A minibinder for a DOMON-like domain-containing protein from Synechococcaceae

A lone helical arginine stood apart in the binding site of this DOMON-like domain-containing protein from Synechococcaceae, where the other residues lay in strands and loops. Every structure and effect described here came from computational prediction rather than measurement.

Target sequence: MKAPESSPQTFQLVPFEPLPAGLNLTLQGSCQRSESGDALLLHYQLSGDLDAVLIPEPEPLPSRRDGLWETTCFECFFAKPKDATYWELNLSPSGDWNVYKLERYREGLRADPAYPGLRPQIHQHRQGLEISVGIPLPAPLREGSQVELALCAVVALRHGNPSYWALRHTAGEADFHRRDSFALRV

Starting binder, 63 residues: REITKEEFEKLKEKFKDHFDELPSSEFNEYWFFFIKGEVIGQVVYDKEEDKYELYPYDEELEQ

That arginine, the target's Arg142, formed a salt bridge with binder Glu38. The binder's strands and loops also covered a nonpolar patch around target Leu41 and a polar stretch including target His43, His123 and Glu130. Each mutant was compared with its parent, the best design up to that point. Swaps always refer to the binder.

1. The bottom line on Phe32Met/Glu38Asp was far poorer predicted binding. In the parent, binder Phe32 rested against target Leu41, Val133 and Gly134, while binder Glu38 paired with target Arg142. The mutant could not be placed reliably on the target. A flexible methionine may have replaced the flat ring poorly, or the shorter aspartate may have fallen short of the arginine.

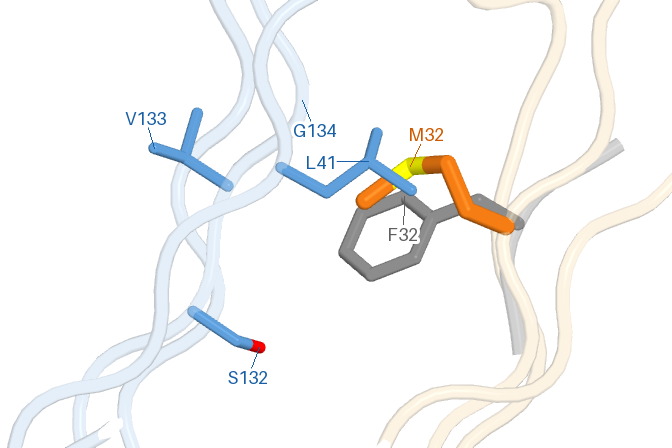
Phe32Met laid onto the parent's pose near target Leu41, Val133 and Gly134, with the old side chain gray, the new one orange and target residues blue. Here and below, any dashes link polar atoms that lie close in one sampled model; the text goes by what most predictions agree on, which may be fewer bonds.

2. For Asn28Gln/Gln42Phe, the predicted binding call was essentially unchanged from the parent, which was kept. Binder Asn28 and Gln42 had hydrogen-bonded to target Glu130 and Ser132, respectively. The mutant docked differently, with its Gln28 against target Gln121 and its Phe42 against target Gly117, Leu118 and Arg119. The tie therefore said little about whether either swap suited the original arrangement.

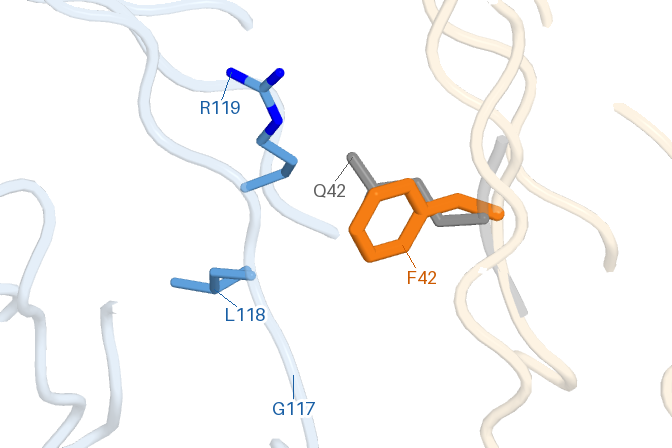
Gln42Phe beside target Gly117, Leu118 and Arg119, with the parent laid onto the new pose.

3. When Asn28Lys/Val44Gln/Tyr55Ser was introduced, predicted binding declined sharply. Binder Lys28 lay against target His123 and gave up the hydrogen bond to target Glu130, with no salt bridge in exchange. Binder Gln44 made hydrogen bonds to target Gln121 and His123, and binder Ser55 made one to the backbone of target Arg119. These new bonds may have been poor compensation for removing the Tyr55 ring, which had covered target Gln121 and His123.

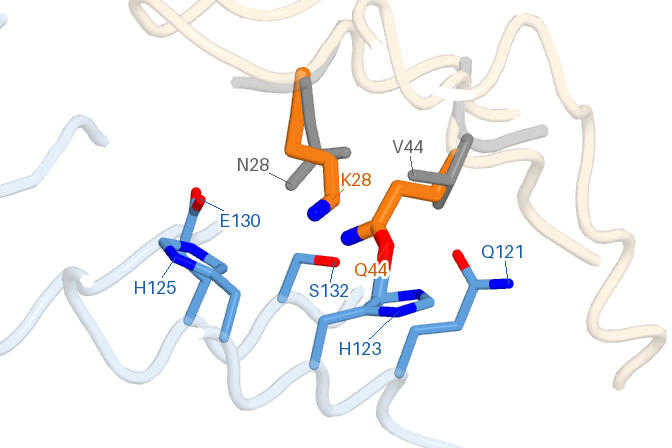
Asn28Lys and Val44Gln near target Gln121, His123 and Glu130.

4. With Glu21Tyr in place, the binder was predicted to underperform the parent. Binder Glu21 had only grazed target Gln32, and the tyrosine did little more at target Pro8 and Gln32. Nearby, binder Ser24 gained contact with target His43, but binder Leu22 and Pro23 lost target Gln32 and Ser30, and binder Tyr30 lost its bond to target His43. The bulky ring may have unsettled the adjoining loop.

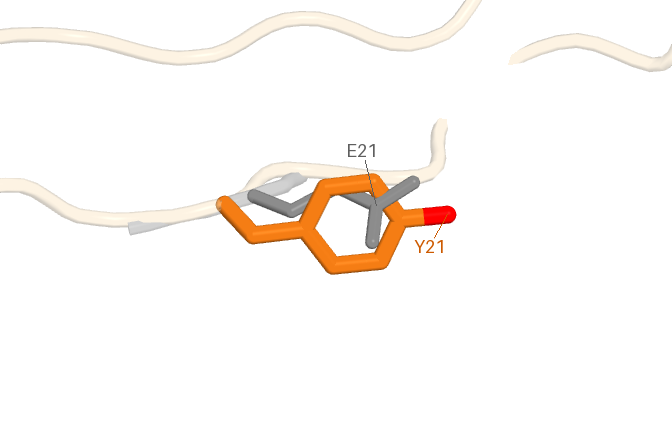
Glu21Tyr, with no target residue close enough to be drawn.

5. Val44Tyr came down to a large loss in predicted binding. Like the valine before it, binder Tyr44 touched target His123, but binder Phe27 lost contact with target His125. That modest change did not fully explain the drop. One inference was that this spot suited a compact nonpolar side chain, which also fitted the earlier mutant containing Gln44.

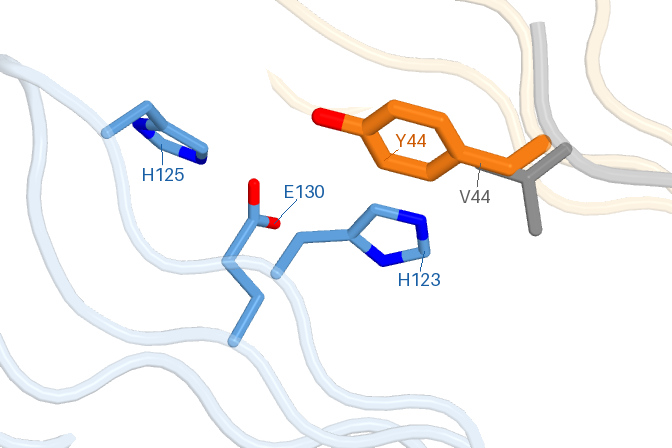
Val44Tyr near target His123, His125 and Glu130.

6. The call on Tyr30Trp was weaker predicted binding than the parent's. Binder Tyr30 had lain against target His43 and Ser132 and hydrogen-bonded to target His43 and Glu130. Tryptophan kept the His43 bond and spread onto target His123, but touched Glu130 without bonding to it. Binder Leu22 also lost target Gln32, suggesting that the larger ring fitted only at a cost to other contacts.

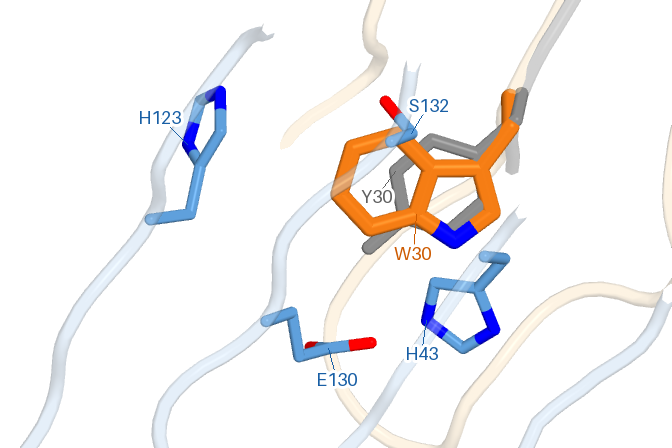
Tyr30Trp among target His43, His123, Glu130 and Ser132.

7. Once Pro23Thr/Tyr30Gln entered the parent, modelled binding fell steeply. Binder Pro23 had sat against target Pro8 and Ser30, which the threonine merely brushed. Binder Gln30 hydrogen-bonded to target His43 and Ser132 but lacked the tyrosine's close packing. Both swaps removed a rigid ring from the interface, and either could have caused the loss.

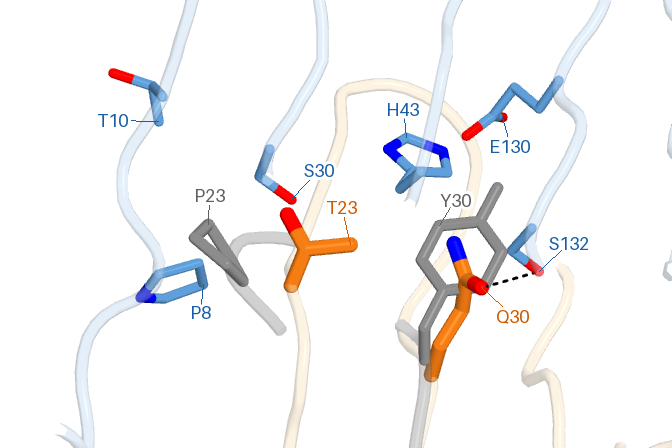
Pro23Thr and Tyr30Gln near target Pro8, Ser30, His43 and Ser132.

8. Carrying Tyr55Asn/Tyr57Glu, the binder was expected to bind less well than the parent. Binder Asn55 bonded to the backbone of target Arg119 and still touched target Gln121, but lost target His123. Binder Tyr57 had leaned on Arg119 and bonded to its backbone, whereas Glu57 made no lasting contact despite its opposite charge. This edge of the site seemed to prefer aromatic surface.

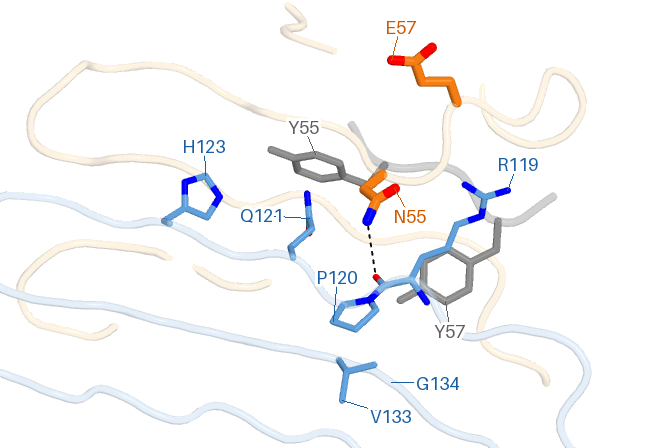
Tyr55Asn and Tyr57Glu near target Arg119, Gln121 and His123.

9. The bottom line on Ser25Thr was improved predicted binding, and this mutant became the parent. Binder Thr25 kept the serine's hydrogen bond to target Glu130 and added contact with target His43, although binder Tyr30 lost its bond to that histidine. The extra methyl group probably improved the fit while leaving the hydroxyl free to serve the carboxylate.

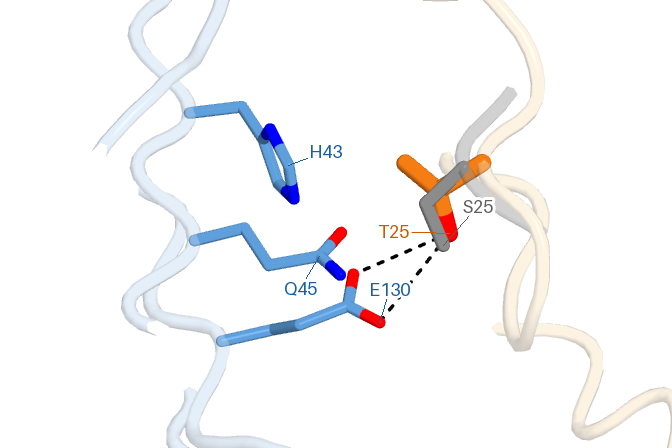
Ser25Thr beside target His43, Gln45 and Glu130.

10. Glu26Asp/Tyr30Phe/Glu53Lys drew a call of weakened predicted binding. Binder Phe30 stayed against target His43 and Ser132 but had no hydroxyl to offer target Glu130. Binder Glu26 and Glu53 had lightly touched target Gln127 and His123, and their replacements made no consistent contact. Binder Tyr55 also lost its hydrogen bond to target His123. The decline could not be assigned to any one swap.

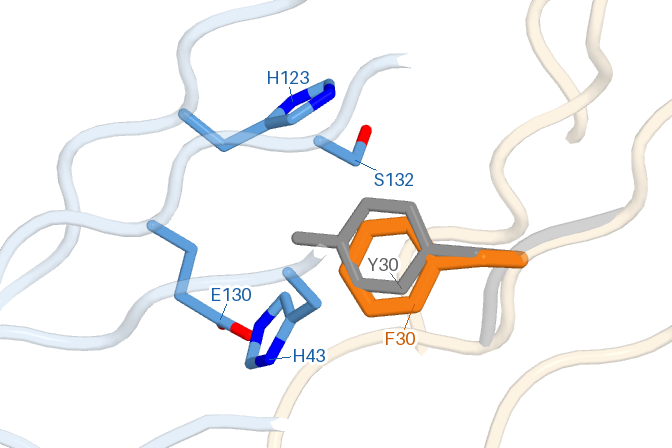
Tyr30Phe near target His43, Glu130 and Ser132.

11. When Leu22Phe/Tyr30Glu/Tyr57Glu was introduced, predicted binding dropped heavily, and no dependable binding arrangement emerged. In the parent, binder Leu22 fitted against target Gln32 and Leu41, binder Tyr30 bonded to target Glu130, and binder Tyr57 lay along target Arg119. Crowding by Phe22, repulsion between Glu30 and the target's Glu130, and loss of the Tyr57 ring were all plausible causes.

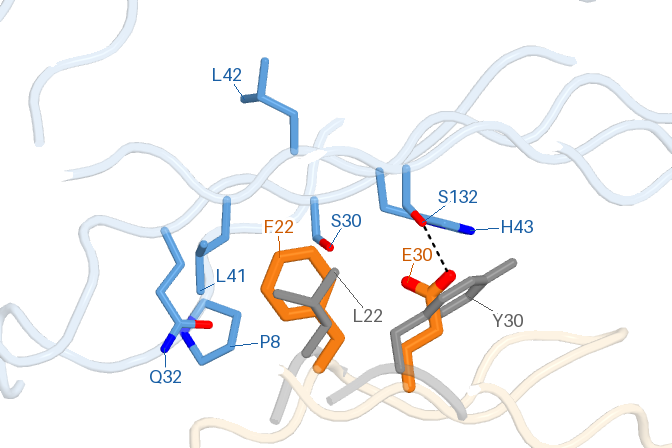
Leu22Phe and Tyr30Glu near target Gln32, Leu41, His43 and Ser132.

12. With Asp20Glu/Tyr57Phe in place, the binder was predicted to outbind the parent, and both swaps were carried forward. Binder Glu20 kept the aspartate's contact with target Leu41 and its bond to the backbone of target Glu35. Its longer reach added a hydrogen bond to target Gln32 and contact with target Ser34. Binder Phe57 stayed against target Arg119 without the tyrosine's hydrogen bond. The new contacts pointed toward Glu20, though neither swap was tested alone.

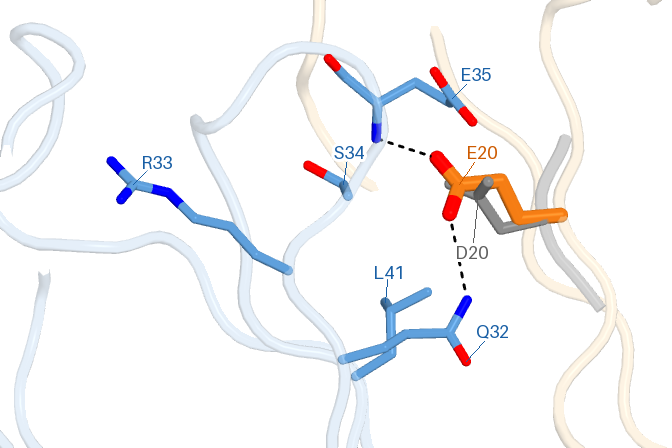
Asp20Glu among target Gln32, Ser34, Glu35 and Leu41.

13. The net result of Leu22Ala/Thr25Gly was much poorer predicted binding. Binder Ala22 still touched target Leu41 but no longer reached target Gln32. Binder Gly25 made a backbone hydrogen bond to target His43 but lost the threonine's bond to target Glu130. Binder Asn28 and Tyr55 also lost their bonds to target Glu130 and His123. Trimming both side chains probably loosened the loop, with effects farther along the interface.

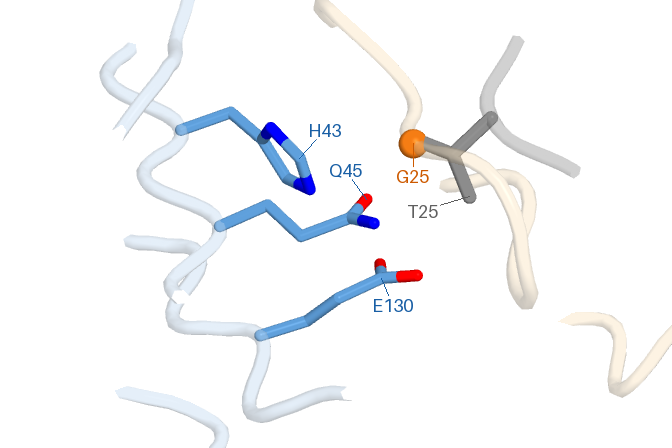
Thr25Gly beside target His43, Gln45 and Glu130.

14. For Glu21Gln/Asn28Tyr/Tyr30Phe, the predicted binding call was improved, making this the new parent. Binder Gln21 remained at the fringe of target Gln32. Binder Tyr28 traded the asparagine's hydrogen bond to target Glu130 for broad contact with target His123, His125 and Glu130. Binder Phe30 also gave up its Glu130 bond, lying against target His43, Glu130 and Ser132. Since Tyr30Phe had earlier been part of a weaker mutant, Tyr28 was a plausible but unproven source of the gain.

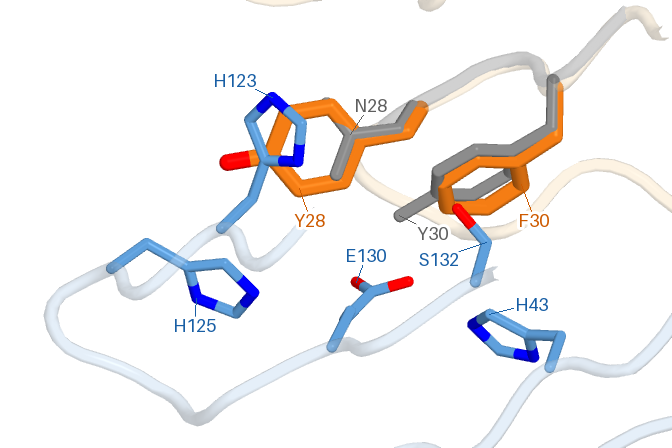
Asn28Tyr and Tyr30Phe among target His43, His123, His125, Glu130 and Ser132.

15. When Phe27His/Lys36Tyr/Glu38Trp went into the parent, computed binding fell a long way, leaving no trustworthy complex to inspect. Binder Phe27 had covered target His125 and Gln127, while binder Lys36 had only skimmed target Asp38. Tryptophan could not reproduce the salt bridge from binder Glu38 to target Arg142. Both mutants that altered Glu38 fared badly, which hinted that the bridge mattered, but both carried other swaps.

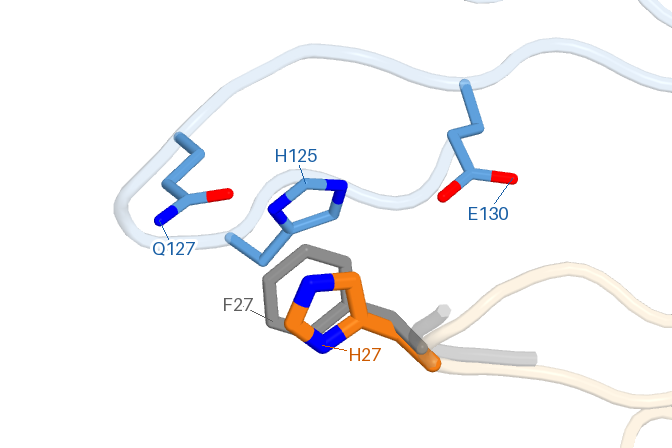
Phe27His near target His125, Gln127 and Glu130.

16. With Glu20Ala/Phe30Ala/Gln42His in place, the binder was predicted to fall far short of the parent. It shifted on the target, and binder Ala20 met target Pro8 in place of the glutamate's partners around target Glu35. Binder Ala30 left target His43 and Ser132, and binder Leu22 slid off target Gln32 and Leu41. Binder His42 kept the glutamine's bond to target Ser132 and widened its contacts, so the two truncations seemed the likelier cause.

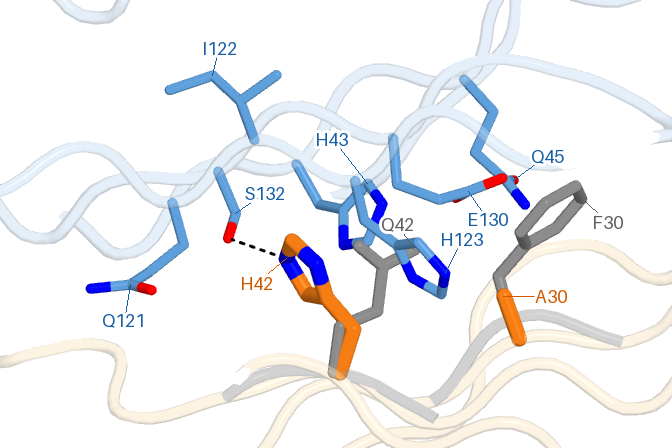
Gln42His and Phe30Ala near target His43, Gln121, Glu130 and Ser132, with the parent laid onto the new pose.

17. The bottom line on Phe19Tyr was no appreciable change in predicted binding, and the parent was retained. Neither side chain at binder position 19 made sustained contact with the target, so the added hydroxyl presumably had little to act on.

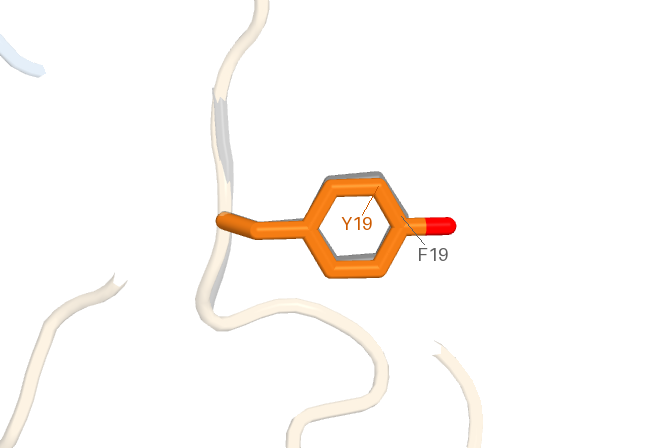
Phe19Tyr, with no target residue near enough to be drawn.

The best design overall was mutant 14, which differed from the start by Asp20Glu/Glu21Gln/Ser25Thr/Asn28Tyr/Tyr30Phe/Tyr57Phe. Its interface was modelled with confidence, and its predicted binding was far better than that of the starting binder.

Final sequence: REITKEEFEKLKEKFKDHFEQLPSTEFYEFWFFFIKGEVIGQVVYDKEEDKYELYPFDEELEQ

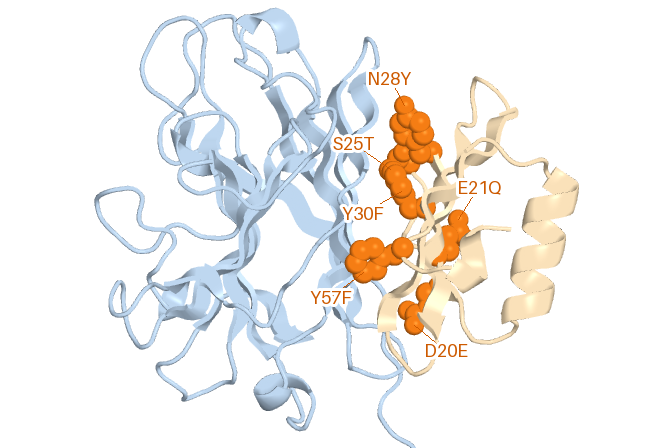
The whole final complex, with the target pale blue, the binder pale orange and the side chains that differ from the start as orange spheres.

The predictions favored aromatic cover for this largely polar site. Binder Phe27, Tyr28 and Phe30 lay over the target's histidines and the Glu130 region, while binder Tyr55 and Phe57 covered target Gln121, His123 and Arg119. Binder Leu22, Phe32 and Phe34 supplied nonpolar contact around target Leu41, and binder Pro23 met target Pro8 and Ser30. The favored polar side chains were binder Thr25 for target Glu130, binder Gln42 for target Ser132, binder Glu38 for target Arg142, and binder Glu20 for target Gln32 and the Glu35 backbone, despite the like charge nearby. Among the gains, only Thr25 was tested alone.

The predictions disfavored extra bulk in the form of binder Tyr21, Trp30 or Tyr44, each of which lost ground by itself. With less certainty, because the swaps came in groups, they also argued against trimming binder positions 20, 22 and 25, altering Glu38, or replacing the rings at 30, 55 and 57 with small or acidic side chains.